Scientist: The target is a bacterial DUF1330 domain-containing protein: MLLGCLTSIFEVIHISIKTEKNLEETKKVPKGYWINHVEEIIDQEAFNRYVTKVNALIERGEFKMIAIGPVAKTQIGAKDMQFAAVAEFETFEKAMSFKSHPDYIDALNELGADEIMSVKRTSCVVSG

The starting nanobody, numbered sequentially, is: EVQLVESGGGLVQAGGSLRLSCVASGIKFESVIMAWYRQPPGNERDWVATILVANTFAADSVKGRFTVSRDNAKNTLYLQMNSLEPEDTATYYCWDLQYNIWGQGTLVTVSS

Computed backbone of the complex, before any changes:
């Protein structure tokens, strides 16, 4: 709410400190993360179309991929996952809502009605 | 049979450059996700870089020095390696998501 300028006219140091605190708190809005594991690709052509549309979202800056690749080692667990990806969103709120974004839904439609017809995977959202 | 074959490795002096190739045969080069890994002598296989359609991602240790790209007309994935350091000495492998297969590897030795 405060669109304050950090200037010496706010020599009311307390006001400047509070404004910096509020700006820091605003700037420190937690990031959000999608943590994805792919167990099996059932329909490769559908998956490729999905990934191509997701790639366009990355190019536009909707989120960043900060880890992506084949699973190098399964340390604990019963399932062998083929591939994993970690997406970073600028805010936790965006990460929580992005599955409902129209352009992401358009990409999901490539995978079929129940989202797992073409690829067996898990996905969860965590706060940074 | 689906195969990936890496080439382009060799001996190079520190500061030099090499371009690795990974040629896919027996498959349509429709895979949208491929990666390069490397295995230093006596160590585990480490991630180097991944290409997702046209976007590329690289490990911090090689960022800015290594570039992954591909030429779908030639069914080939490339790794351009610049400013090579002795720590880059390793066998380099390519990987393809569609078939979950690895190539045989190509050895890169960087001398000081």
């Amino acid at each position: 709410m405060l669109l304050g300028c950090l200037t010496s006219i706010f020599e009311v140091i307390h006001i400047s400190i509070k404004t910096e605190k509020n700006l820091e708190e605003t700037k420190k809005v937690p990031k959000g993360y999608w943590i994805n594991h792919v167990e099996e690709i059932i329909d490769q052509e559908a998956f490729n179309r999905y990934v191509t549309k997701v790639n366009a979202l990355i190019e536009r800056g909707e989120f960043k991929m900060i880890a992506i690749g084949p699973v190098a080692k399964t340390q604990i667990g019963a399932k062998d996952m083929q591939f994993a990806a970690v997406a970073e969103f600028e805010t936790f709120e965006k990460a929580m809502s992005f599955k409902s974004h129209p352009d992401y839904i358009d990409a999901l439609n490539e995978l079929g009605a129940d989202e797992i017809m073409s690829v067996k995977r898990t996905s969860c959202v965590v706060s940074g | 049979e689906v195969q990936l074959v890496e080439s382009g490795g060799g001996l190079v002096q520190a500061g030099g450059s090499l371009r690795l190739s990974c040629v896919a045969s027996g498959i349509k080069f429709e895979s949208v996700i491929m990666a390069w890994y490397r295995q230093p002598p006596g160590n585990e296989r480490d991630w180097v870089a991944t290409i997702l359609v046209a976007n590329t991602f690289a490990a911090d240790s090689v960022k800015g020095r290594f570039t992954v790209s591909r030429d779908n007309a030639k069914n080939t994935l490339y790794l351009q390696m610049n400013s090579l350091e002795p720590e880059d000495t390793a066998t380099y492998y390519c990987w393809d998501l569609q078939y979950n297969i690895w190539g045989q590897g190509t050895l890169v030795t960087v001398s000081s």

Colleague: All structures and binding effects here are model predictions, not experimental findings.

Scientist: Does N100->Y in the binder's CDR3 undermine binding?

Colleague: Yes, severely, in the prediction. Tyrosine touches target Q82 just as asparagine does, while binder I33 loses target V51. That hardly explains so large a drop. The starting sequence remains the working design.

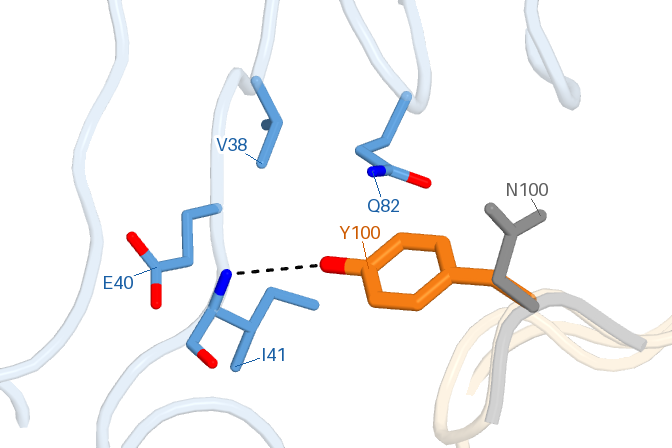
N100->Y near target E40, I41 and Q82, with the old side chain gray, the new one orange and target residues blue. Only one of the repeated predictions is pictured each time, with dashes for its possible hydrogen bonds; only those that persist from model to model count as bonds in the text.

Scientist: Tell me if V53->Q in CDR2, with Q98->T in CDR3, compromises binding.

Colleague: Yes, predicted binding is badly compromised. Binder V53 lies against target helix residues V51, T52 and N55, and binder Q98 against target Q44. The mutant has no reliable placement, and neither substitution can be singled out.

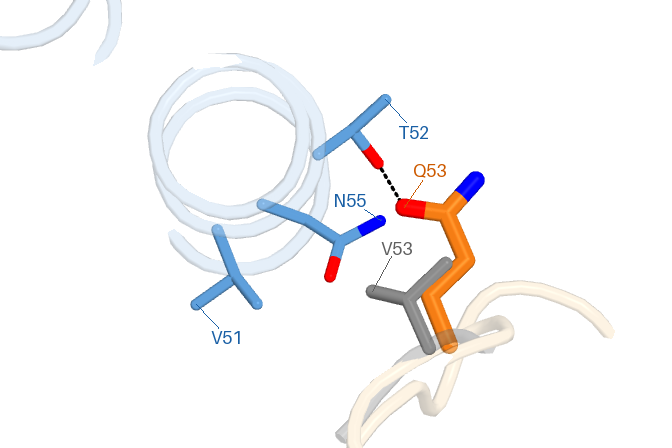
V53->Q beside target V51, T52 and N55.

Scientist: Tell me whether V53->H alone affects binding.

Colleague: It seems to: modelled binding weakens sharply, leaving no trustworthy pose. A bulky, polar ring probably suits that spot on the target helix less than compact valine does.

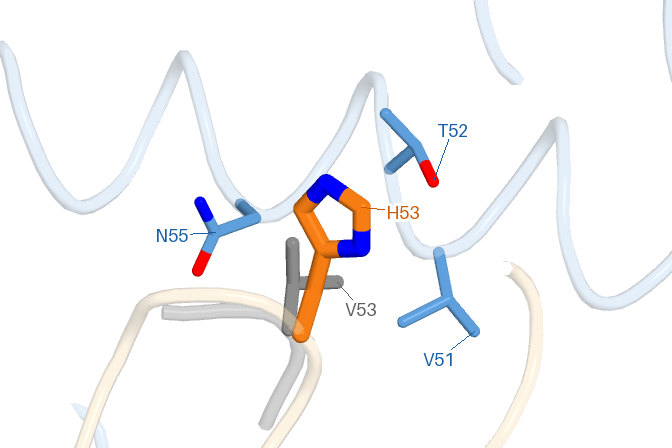
V53->H laid onto the earlier pose, with target V51, T52 and N55.

Scientist: Does V32->I in CDR1, with V53->T, strengthen binding?

Colleague: No, predicted binding gets weaker. Isoleucine keeps valine's contacts with target N48 and V51. Threonine hydrogen-bonds to target N55 but gives up V51 and T52. The bond may not repay the lost packing, though isoleucine could also contribute.

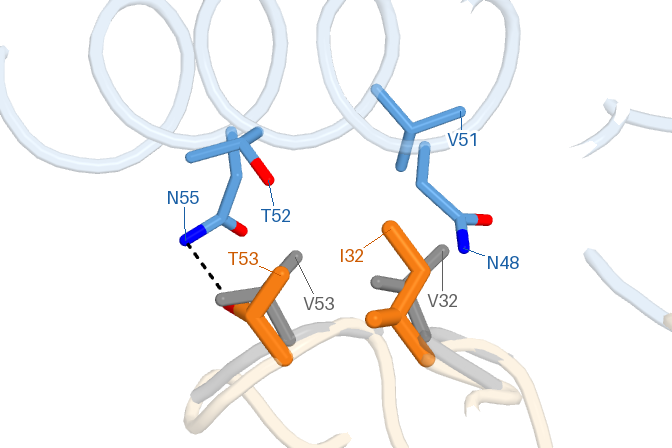
V32->I and V53->T with target N48, V51, T52 and N55.

Scientist: Suppose L52->H and F57->P were present in CDR2. Would this be a poorer binder?

Colleague: Yes, a much poorer one is predicted, with no dependable pose. Binder L52 rests on target V51 and N55, and binder F57 on target M65. Both hydrophobic side chains are replaced at once, and proline may also distort the backbone.

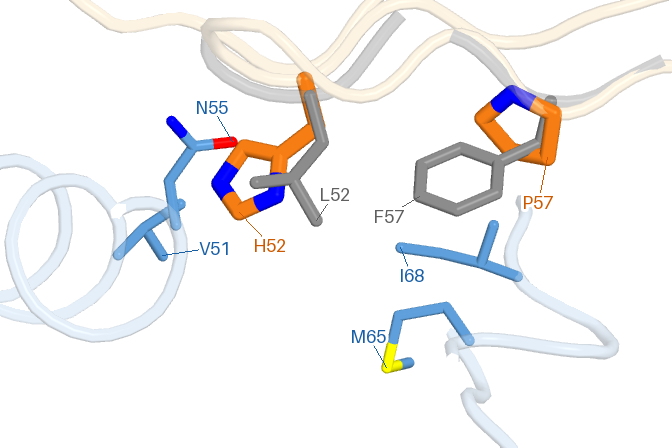
L52->H and F57->P laid onto the earlier pose, with target V51, N55, M65 and I68.

Scientist: Give a verdict on L52->K: tighter, looser, or the same?

Colleague: Far looser, as computed, and the mutant cannot be placed with confidence. Leucine's spot by target V51 is largely nonpolar, so burying a charge there is probably costly.

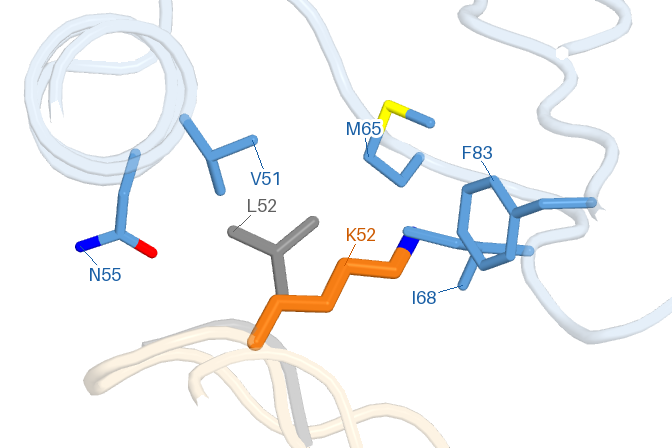
L52->K laid onto the earlier pose, with target V51, N55, M65, I68 and F83.

Scientist: Does L52->F, with L97->G in CDR3, undermine what the working design does well?

Colleague: Yes, the predicted loss is large. Phenylalanine keeps target V51 and N55 and adds I68. But binder L97 covers target I41, F47 and F83, whereas glycine only grazes Q82 and F83. Stripping that hydrophobic cover is the likelier cause.

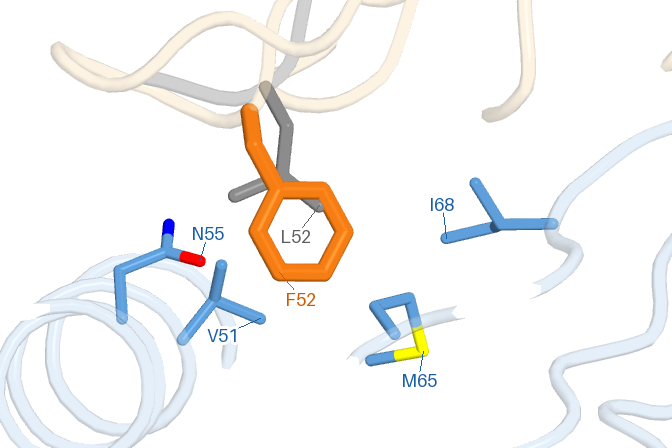
L52->F with target V51, N55, M65 and I68.

Scientist: Tell me if I33->L in CDR1, with A54->P in CDR2, compromises binding.

Colleague: Yes, heavily, according to the model, which finds no convincing pose. Binder I33 nestles against target V51 and F83, while binder A54 just brushes target N55. Altered branching or a proline-constrained loop could be responsible.

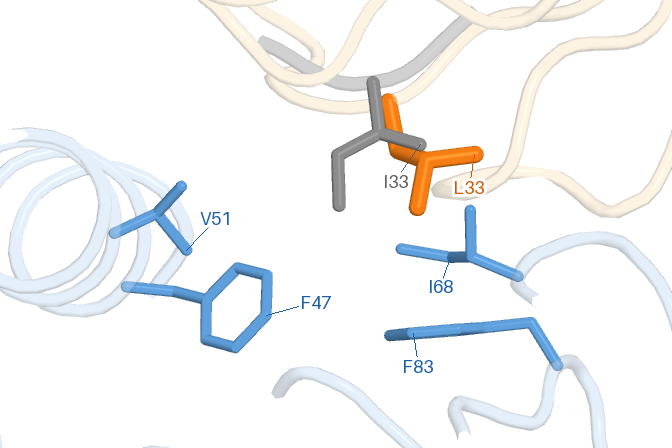
I33->L with target F47, V51, I68 and F83.

Scientist: Tell me whether F57->H with Q98->R affects binding.

Colleague: It seems to: predicted binding falls steeply, and the placement is uncertain. The ring facing target M65 becomes more polar, and a positive charge arrives by target Q44. Their effects can't be separated.

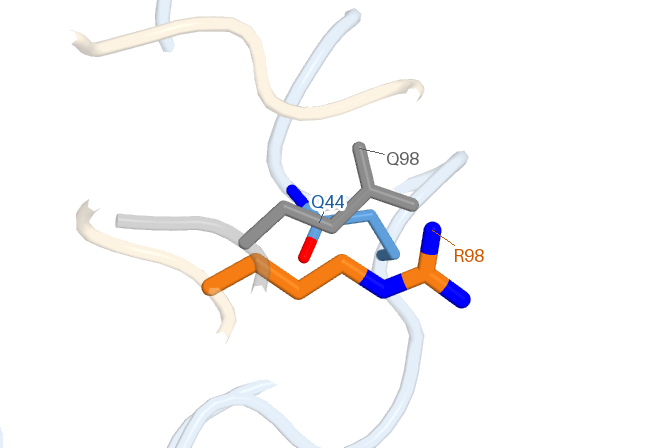
Q98->R beside target Q44.

Scientist: Does N55->D in the binder's CDR2 strengthen binding?

Colleague: No, modelled binding gets weaker. Binder N55 hydrogen-bonds to the target's own N55, but aspartate makes no lasting contact, perhaps because it cannot donate that bond. Binder I33 also loses target V51, and binder L97 loses target F47.

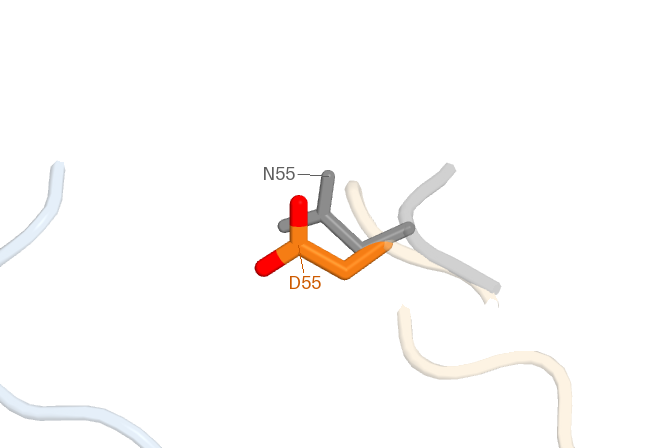
N55->D, with the old binder laid onto the new pose and no target residue near enough to draw.

Scientist: Suppose E30->S and I33->T were present in CDR1. Would binding be poorer?

Colleague: Yes, far poorer in the prediction, with no reliable pose. Binder E30 makes a backbone hydrogen bond with target N48 but sits near the like-charged E45. Any relief from removing that charge may be outweighed by putting polar threonine against target V51 and F83.

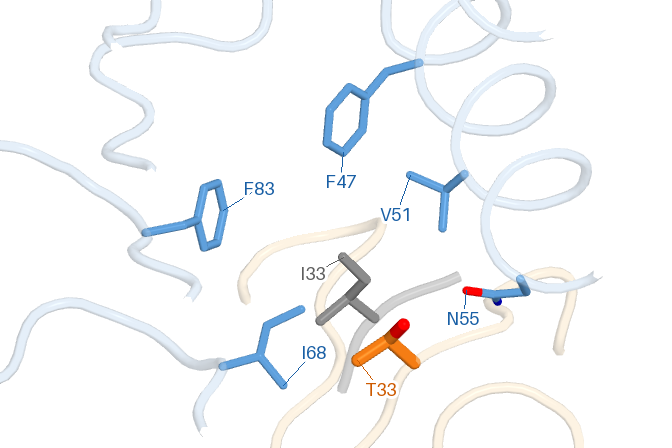
I33->T with target F47, V51, I68 and F83.

Scientist: Give a verdict on I33->L with L52->F.

Colleague: Looser, as predicted. Leucine keeps target F83 but trades V51 for I68, while phenylalanine adds I58 and I68 to its position's contacts. Both now lean on I68 and may crowd each other, but the contacts don't settle it.

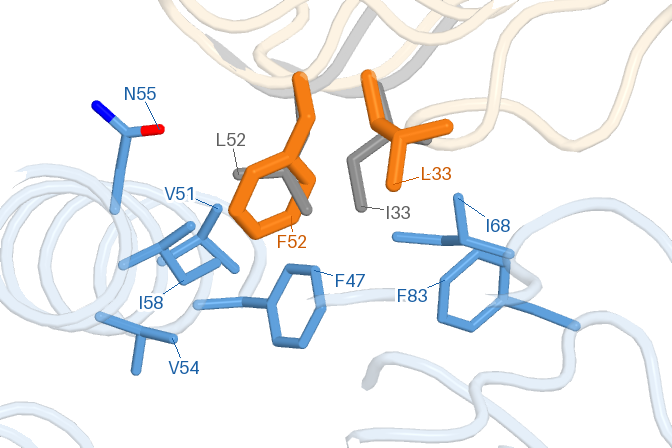
I33->L and L52->F with target V51, N55, I58, I68 and F83.

Scientist: Does V32->L with Q98->L undermine the working design?

Colleague: No, it is predicted to build on it. Binder L32 keeps target N48 and V51. Binder L98 reaches beyond target Q44 to I41, F47 and N48, plausibly burying nonpolar surface that glutamine leaves open, though neither substitution is tested alone. Elsewhere, binder N55 gains a hydrogen bond to target E59, and some packing is lost, including binder L52 on target V51. Both leucines join the working design.

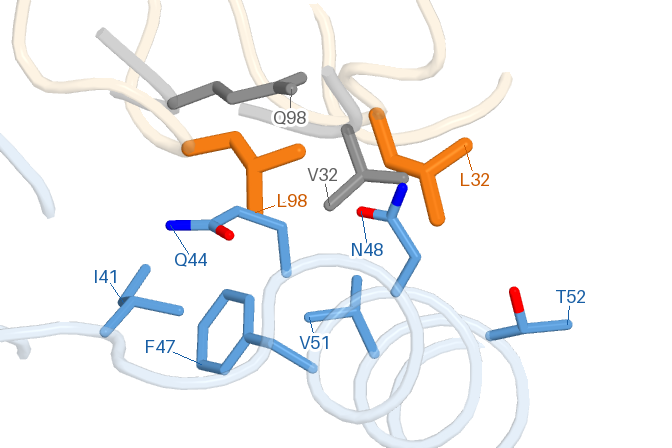
V32->L and Q98->L with target I41, Q44, F47, N48 and V51.

Scientist: Tell me if adding L52->F and N100->Y compromises binding.

Colleague: It doesn't; it strengthens predicted binding, and both are kept. Binder L52 now touches only target N55, whereas phenylalanine also spans V51, I58, M65 and I68. Tyrosine adds target I41 and F83 to Q82 and hydrogen-bonds to the I41 backbone. Both appear in earlier, weaker mutants, so their value seems to depend on the surrounding residues.

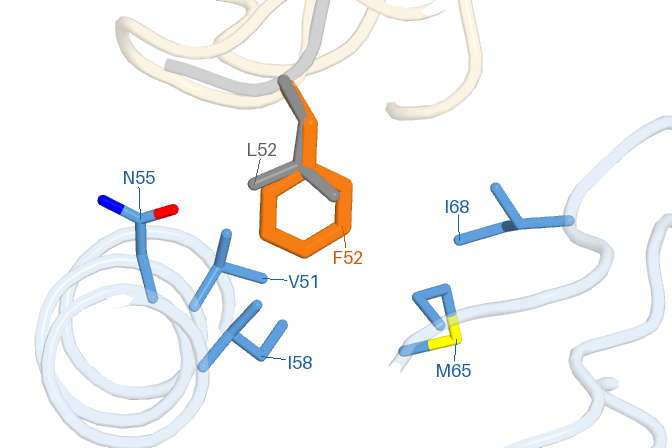
L52->F with target V51, N55, I58, M65 and I68.

Scientist: Tell me whether F52->L with N55->D affects binding.

Colleague: It seems to: computed binding drops greatly, and no pose is convincing. The broad ring contact is presumably lost, and aspartate puts a negative charge where asparagine bonds to target N55 and the acidic E59. Neither is kept.

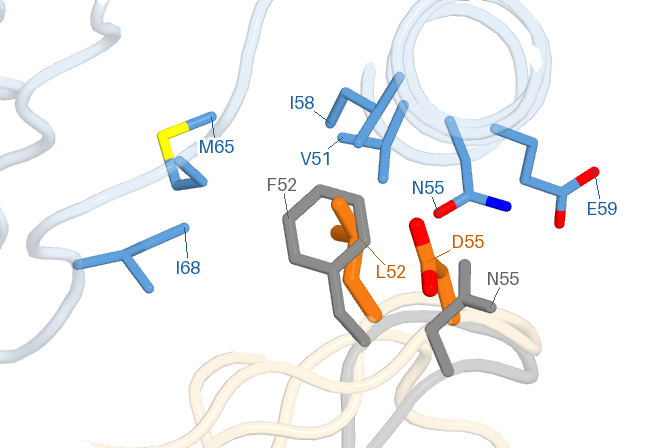
F52->L and N55->D with target V51, N55, I58, E59, M65 and I68.

Scientist: Does A54->T strengthen binding?

Colleague: Yes, it strengthens predicted binding. Alanine has no persistent contact, while threonine's hydroxyl can serve this polar stretch, and the residue hydrogen-bonds to target N55 and E59. Binder F52 also gains target V54, and binder V53 gains target V51, though binder L98 leaves target N48. Threonine enters the working design.

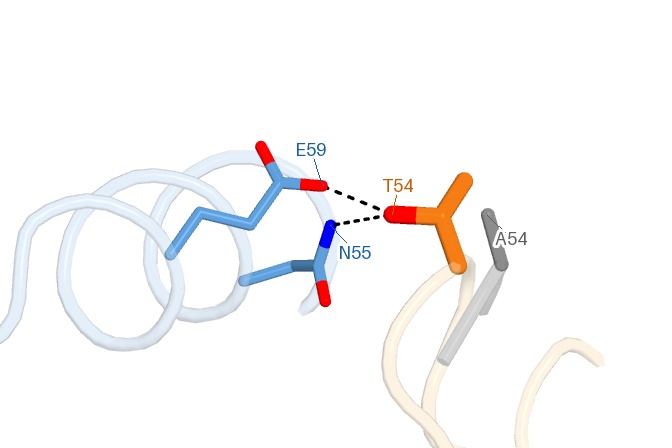
A54->T with target N55 and E59.

Scientist: Suppose L32->E and F52->L were present. Would this become a poorer binder?

Colleague: Yes, much poorer, the model says, with no credible placement. A charge replaces the leucine against target N48 and V51, while the ring spanning target V51 through I68 is removed. Either could be costly.

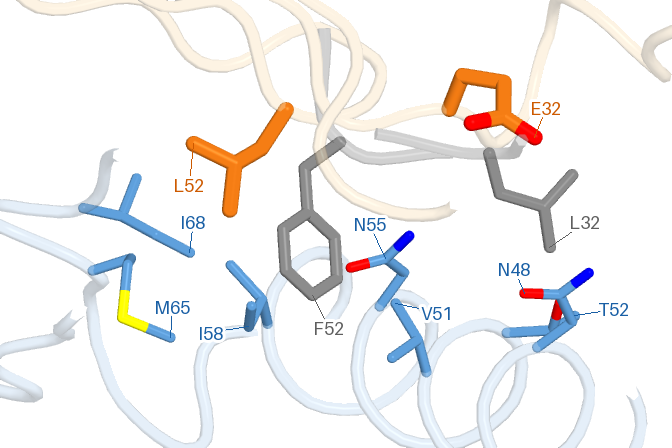
L32->E and F52->L with target N48, V51, I58, M65 and I68.

Scientist: Give a verdict on F57->H with Y100->F.

Colleague: Much looser, by prediction. Histidine still meets target M65. Phenylalanine keeps target I41 and Q82 but loses F83 and the backbone hydrogen bond, and binder L98 loses target F47. The missing hydroxyl may matter, as may histidine's polarity.

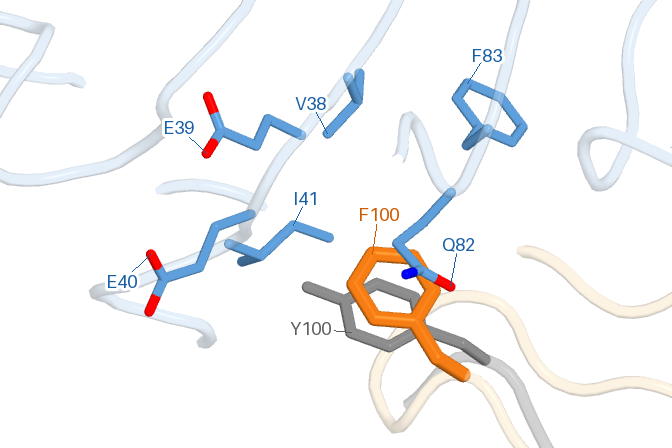
Y100->F with target I41, Q82 and F83.

Scientist: Which design is best overall?

Colleague: The one carrying V32->L, L52->F, A54->T, Q98->L and N100->Y. It is predicted to bind far better than the start, with a confidently modelled interface: EVQLVESGGGLVQAGGSLRLSCVASGIKFESLIMAWYRQPPGNERDWVATIFVTNTFAADSVKGRFTVSRDNAKNTLYLQMNSLEPEDTATYYCWDLLYYIWGQGTLVTVSS

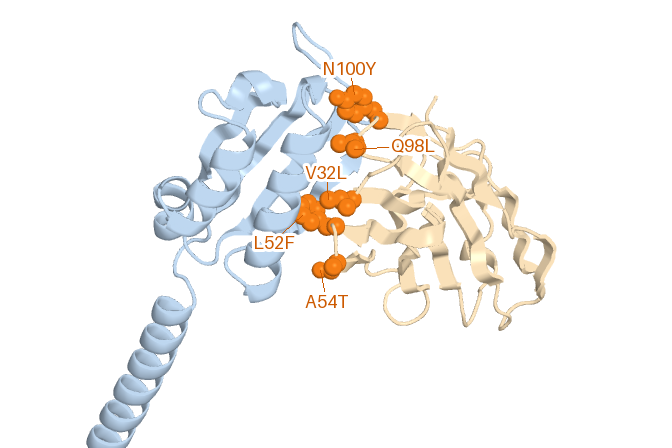
The final complex, with the target pale blue, the binder pale orange and the changed side chains as orange spheres.

Scientist: What does this target want from a binder?

Colleague: The predictions favor broad hydrophobic cover edged with hydrogen bonds. Binder F52 bridges the target helix to M65 and I68, with binder L32, I33 and compact V53 around target V51, and binder F57 on M65. Binder L97 and L98 cover the patch formed by target I41, F47 and F83, while binder Y37, W95 and W102, never varied, surround target P70.

At the edges, the predictions favor neutral hydrogen-bond donors: binder T54 and N55 facing the target's N55 and E59, and binder Y100 reaching the target's I41 backbone. F52 and Y100 pay off only together in a design that already has L32 and L98, though other settings may also work.

They disfavor lysine at binder position 52, histidine at 53 and aspartate at 55. Less certainly, since these come in pairs, they argue against replacing binder I33 or F57, shrinking L97, putting a charge at 32 or 98, or introducing proline in CDR2.